# Designing a minibinder against a bacterial ribonuclease H

The target is ribonuclease H from an Omnitrophica bacterium, possibly a single domain of the protein.

Target sequence: MMIEIFTDGASLGNPGFSGIGVLIYKNRKIIKEISLYIGETTNNFAEYMALIFSLQNLLALKEEGPFIIYMDSELVVNQVKGKYKVKNKSLYPLNILAKNLIALLGDIQIIHKKREENKLADSLAKRAANLKSPKLIFK

Starting binder sequence: MDELVKAVKLAVSQKDDDAIDVLIALMKVAKRAGNDVFVEILKKGMREGTDDPEYLKRIEKKLEKFYKEQ

Every structure and outcome below comes from a model's prediction, and none has been measured in the laboratory.

## V to K at position 8

V8, in the binder's first helix, only grazes target L97. Replacing it with lysine brings a large predicted loss, and the starting design remains the baseline. The model cannot place the variant with confidence. A long, charged side chain may be unwelcome beside this leucine, or may disturb the binder's own packing.

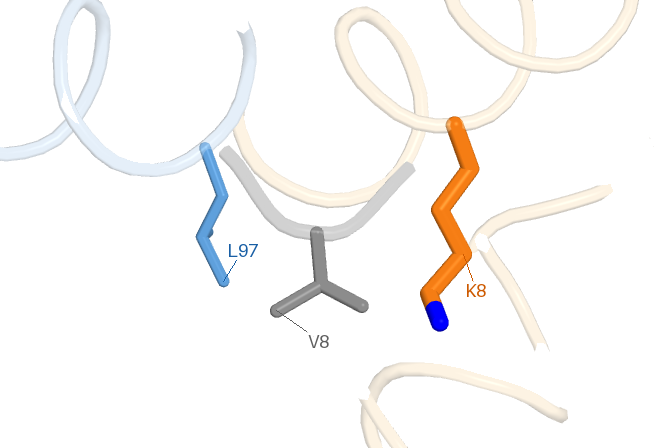
V to K at position 8, overlaid on the baseline pose near target L97, with the old side chain gray, the new one orange and target residues blue. Only one of the repeated predictions is pictured each time, with dashes for its possible hydrogen bonds; the text follows the consensus of the predictions, so the two can differ.

## D to E at position 16

Binder D16 lies in the loop after the first helix, just brushing target K89. With glutamate here, the design ranks far better and becomes the baseline.

E16 packs against target Y92. Nearby, binder D17 gains a salt bridge to target K89, and binder D18 a hydrogen bond to the backbone of target S90. Since the charge is unchanged, the extra methylene group probably lets the loop settle more closely against the target.

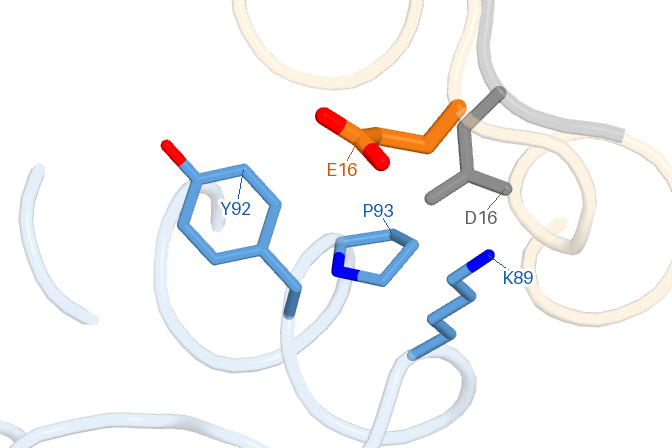
D to E at position 16, with target K89, Y92 and P93.

## V to Y at position 22

V22, in the binder's second helix, rests against target F45, S90, P93 and L94. Tyrosine makes binding far less likely, by the model, and is not kept. No reliable pose emerges, plausibly because the ring is too large for a site enclosed by these residues.

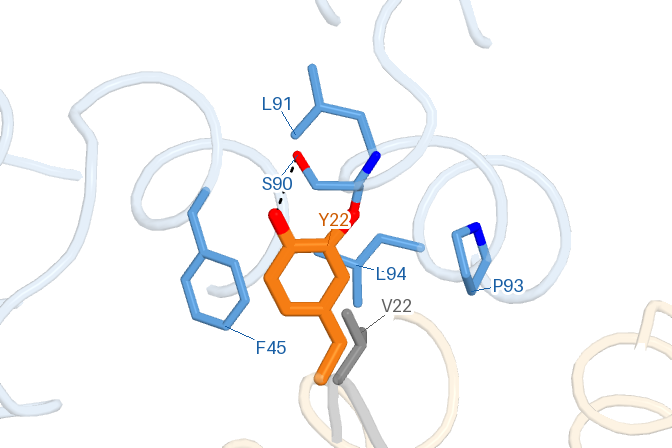
V to Y at position 22, with target F45, S90, L91, P93 and L94.

## L to Q at position 10 and E to D at position 16

Binder L10, in the first helix, packs against target N100, and binder E16 against target Y92. The variant with glutamine and aspartate ranks worse, so the baseline stands.

Q10 and the backbone of binder A7 both hydrogen-bond to target N100. However, D16 makes only faint contact with target K89, and the polar links from binder D17 and D18 disappear. Undoing the earlier loop replacement is a likely cause, though the glutamine may contribute.

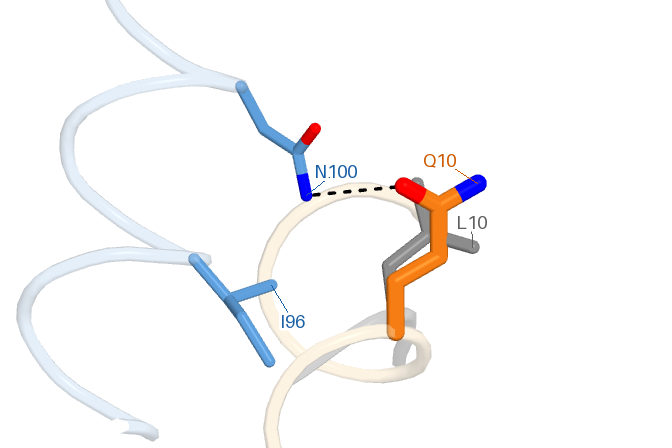
L to Q at position 10, with target I96 and N100.

## V to A at position 29

Binder V29, in the second helix, touches target L36, I38, M49 and F53. Predicted affinity rises with alanine, and this variant becomes the baseline.

A29 retains only target I38 and F53 as partners, and binder D17 loses its salt bridge, so the gain does not come from added contacts. The smaller side chain may let the helix lie more comfortably on the target. Alanine also favors helical structure more than valine does.

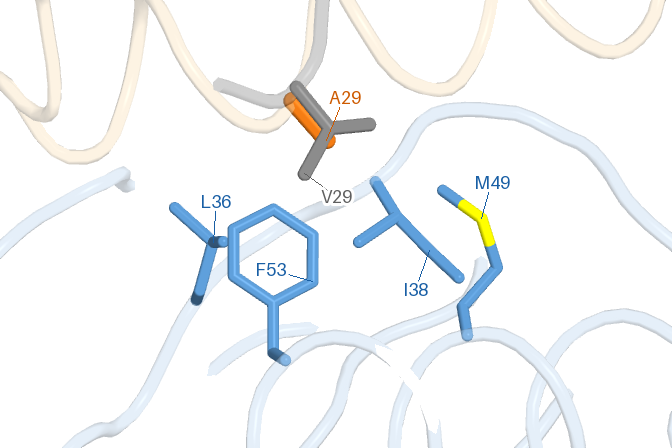
V to A at position 29, with target L36, I38, M49 and F53.

## D to S at position 18

Early in the second helix, binder D18 touches target K89 and S90 and hydrogen-bonds to the S90 backbone. Serine leaves the ranking essentially unchanged and is not adopted.

S18 hardly reaches target K89, and other contacts lapse, including that of binder E16 with target Y92. The hydrogen bond from D18 therefore seems dispensable.

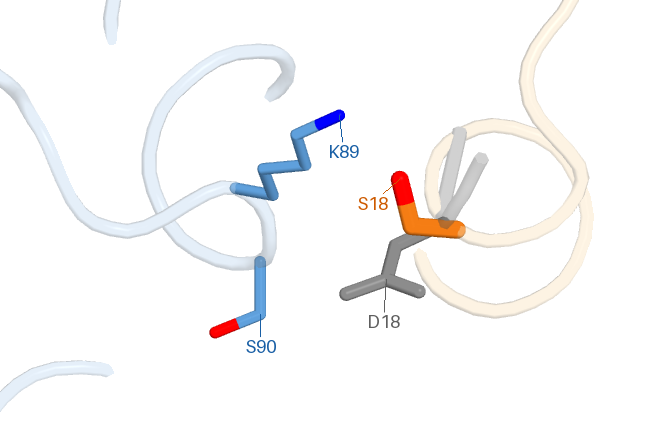
D to S at position 18, with target K89 and S90.

## A to L at position 33 and F to I at position 38

Binder A33, late in the second helix, contacts target L36, while binder F38, in the third helix, lies against target I52 and Q56. Introducing leucine and isoleucine together causes a large predicted loss, and the pair is discarded.

The model finds no dependable pose. Added bulk at position 33 or removal of the ring at position 38 could be responsible, and this variant cannot separate the two.

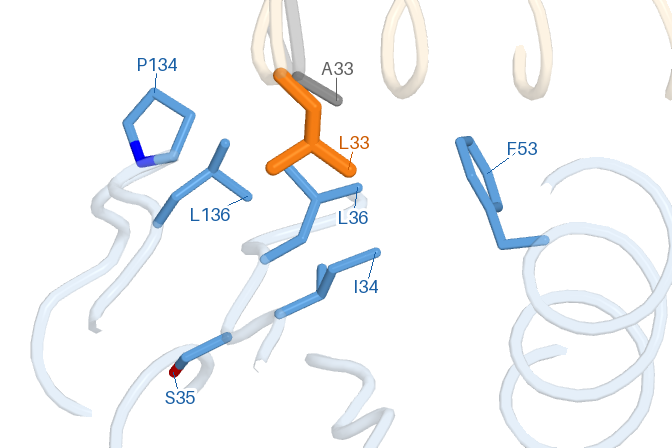
A to L at position 33, overlaid on the baseline pose near target I34, L36, F53 and P134.

## K to H at position 31

Binder K31, in the second helix, has no consistent contact with the target. The histidine variant ranks about level with the baseline, which is retained. H31 makes no lasting contact either, as expected for a position outside the interface.

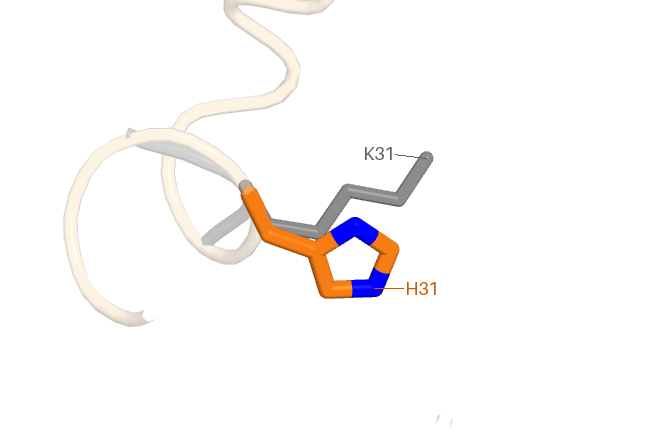
K to H at position 31, with no target residue near enough to show.

## A to V at position 7

Binder A7, in the first helix, packs against target N100. Predicted affinity holds steady with valine, so alanine stays.

V7 reaches target L97, L101 and L104 as well as N100, while binder L4 shifts from target L59 to L101. There is evidently room for a larger side chain, but touching more residues does not in itself improve the prediction.

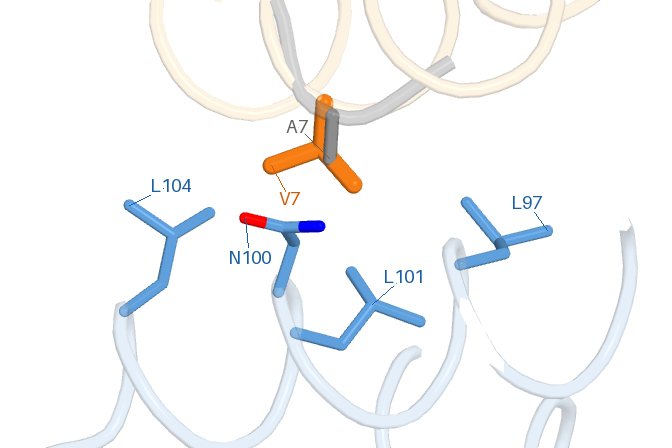
A to V at position 7, with target L97, N100, L101 and L104.

## L to Q at position 10 and N to D at position 35

In the current baseline, binder L10 lightly touches target I96 and N100. Binder N35, in the loop after the second helix, hydrogen-bonds to target Q56. With glutamine and aspartate, the design ranks far worse and is set aside.

Q10 again bonds to target N100, but D35 barely meets target Q56. Aspartate lacks asparagine's side-chain hydrogen bond donor and adds a charge, either of which could matter. Yet Q10 has now appeared in two losing variants, so neither replacement can be singled out.

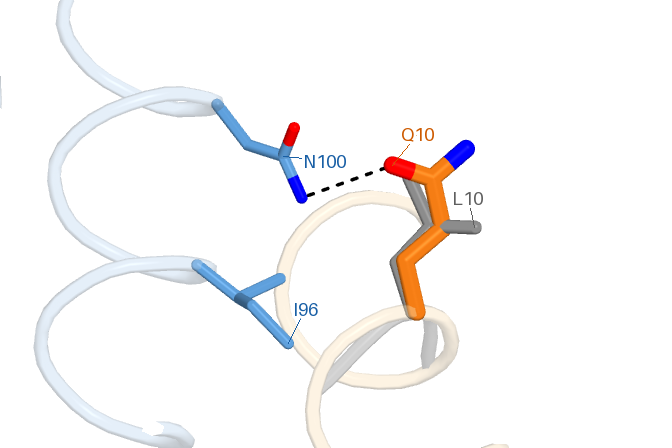
L to Q at position 10, with target I96 and N100.

## A to F at position 29 and N to Y at position 35

Binder A29 sits against target I38 and F53, and binder N35 bonds to target Q56. Placing aromatic residues at both positions sharply lowers predicted affinity, and neither is kept.

The variant has no trustworthy pose. Crowding at position 29 would fit the earlier preference for alanine over valine, although losing the asparagine could also be costly.

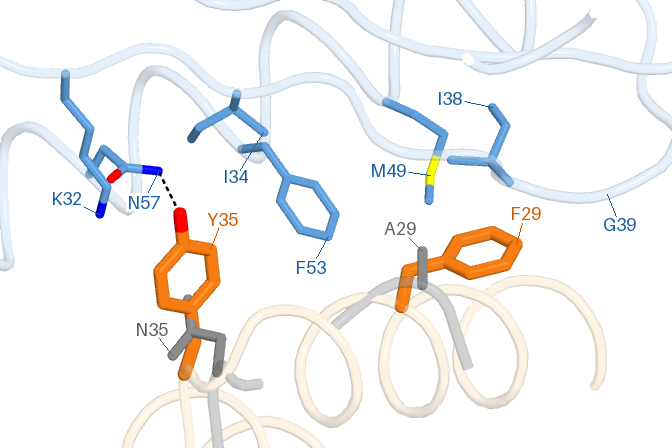
A to F at position 29 and N to Y at position 35, with target residues including I34, I38, M49, F53 and N57.

## A to V at position 7 and F to L at position 38

Binder A7 contacts target N100, and binder F38 contacts target I52 and Q56. The variant with valine and leucine is far less likely to bind, by the model, and the baseline is unchanged.

No confident pose is found. Because V7 alone was neutral, suspicion falls on L38 or its combination with V7. The phenylalanine ring may provide packing, against the target or within the binder, that a smaller aliphatic group cannot.

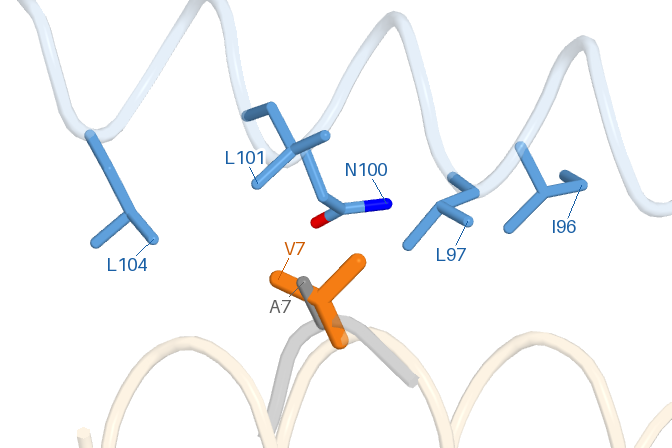
A to V at position 7, with target I96, L97, N100, L101 and L104.

## E to R at position 3 and E to L at position 16

Binder E3, in the first helix, lies against target L104, and binder E16 against target Y92. Arginine and leucine together bring no clear predicted gain or loss and are not carried forward.

R3 still touches target L104, while L16 packs against target Y92 and P93. Unless the two effects cancel, neither negative charge is essential, and nonpolar packing can serve at position 16.

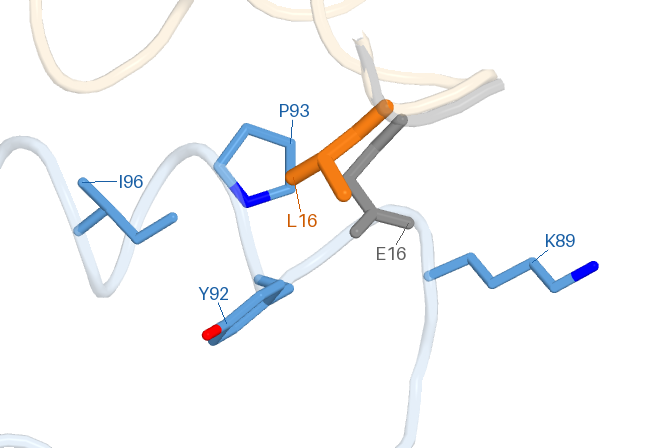
E to L at position 16, with target K89, Y92, P93 and I96.

## V to A at position 22

Binder V22 contacts target F45, S90, P93 and L94. With alanine the design ranks about the same, and the baseline keeps valine.

A22 retains all these partners except S90. Binder A25 gains contact with target F45 and binder L26 with target L94, while binder E16 and D18 lose interactions. These changes may offset one another. The site appears to tolerate shrinking much better than the bulk of tyrosine.

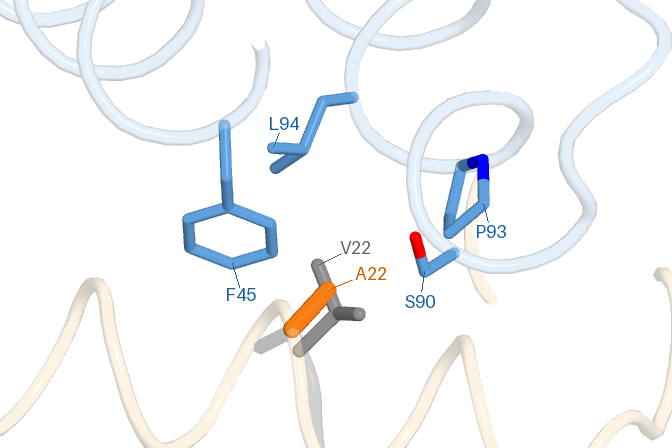
V to A at position 22, with target F45, S90, P93 and L94.

## V to A at position 22 and A to L at position 33

This variant again trims binder V22, beside target F45 and L94, and also enlarges binder A33, beside target L36. The result is a predicted gain, and both replacements enter the baseline.

L33 packs against target F53 as well as L36. A22 keeps target F45 and L94, binder A25 meets target F45 and M49, and binder A11 meets target P93. Since A22 alone was neutral, the leucine seems to make the difference, at least alongside A22, perhaps by covering more hydrophobic surface. This also makes I38 the likelier problem in the earlier variant that paired it with L33.

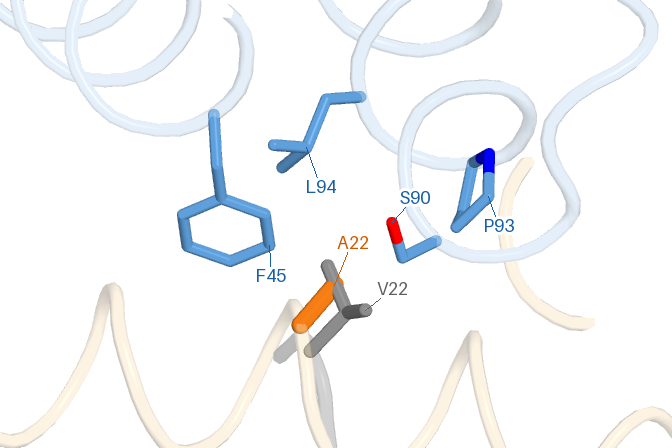
V to A at position 22, with target F45, S90, P93 and L94.

## L to R at position 4

Binder L4, in the first helix, packs against target L59. Predicted affinity falls with arginine, so leucine remains.

R4 hydrogen-bonds to target Q56 and touches target L59 and L101, but binder A11, A25 and R32 lose their contacts with target P93, M49 and L36, respectively. The new bond probably fails to repay the cost of placing a charge among leucines and shifting the binder.

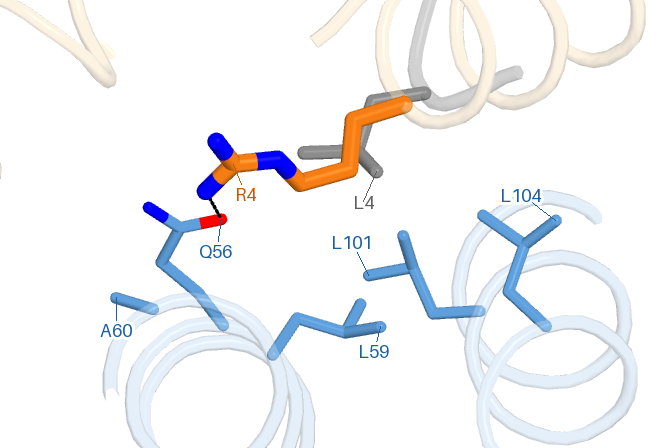
L to R at position 4, with target Q56, L59, A60, L101 and L104.

## L to I at position 33

Binder L33 lies against target L36 and F53. Its isomer isoleucine makes little difference to the ranking and is not adopted.

I33 gives up target F53 but touches target I34, L36, K135 and I137, and its backbone hydrogen-bonds to K135. Either branched hydrophobic side chain seems able to find suitable partners here.

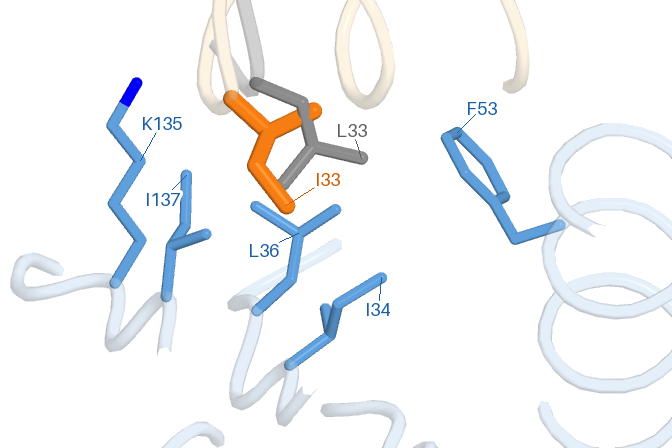
L to I at position 33, with target I34, L36, F53, K135 and I137.

## E to D at position 16

In the current baseline, binder E16 forms a salt bridge with target K89. Shortening it to aspartate produces a large predicted loss, and glutamate stays.

D16 only skims target K89. Aspartate apparently holds its charge too near the backbone to pair well with the lysine, and it lacks the nonpolar surface that let leucine pack against target Y92 and P93.

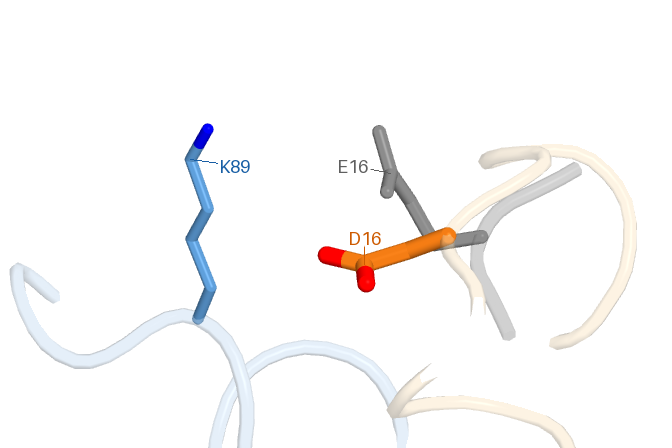
E to D at position 16, with target K89.

## The final design and what the target favors

The best design carries D to E at position 16, V to A at positions 22 and 29, and A to L at position 33. It ranks far better than the start, and its predicted interface is confident.

Final binder sequence: MDELVKAVKLAVSQKEDDAIDALIALMKAAKRLGNDVFVEILKKGMREGTDDPEYLKRIEKKLEKFYKEQ

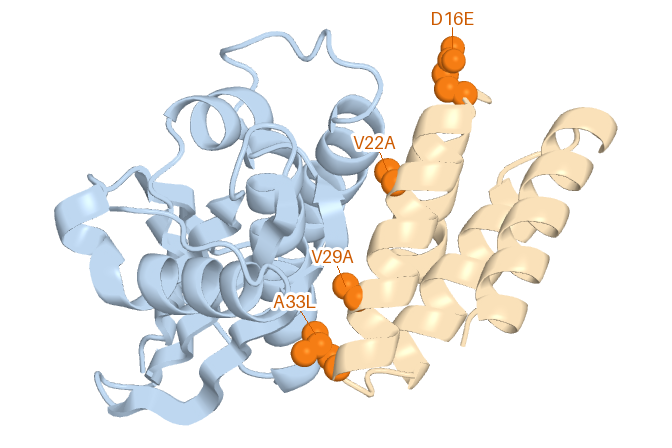
The final complex, with the target pale blue, the binder pale orange and the side chains that differ from the start shown as orange spheres.

The predictions favor a second helix that fits closely over the target's hydrophobic surface of L36, F45, M49, I52, F53 and L94. Binder L26 occupies the middle, flanked by small side chains: alanine or valine at position 22, and alanine at positions 25 and 29. Position 33 suits leucine or isoleucine, at least with A22 present. Variants with aromatic rings at position 22 or 29 fare very poorly.

Around this core, the model favors glutamate at binder position 16, near target K89 and Y92, and leucine at position 4, against target L59. Binder N35, bonded to target Q56, and binder F38, against target I52, F53 and Q56, are worth preserving, although both were only replaced in paired changes. Binder positions 3, 7, 18 and 31 appear tolerant of the replacements tried.

The predictions argue against aspartate at position 16, arginine at position 4 and lysine at position 8, and give no support to glutamine at position 10. Throughout, a good fit appears to matter more than an extra contact or hydrogen bond.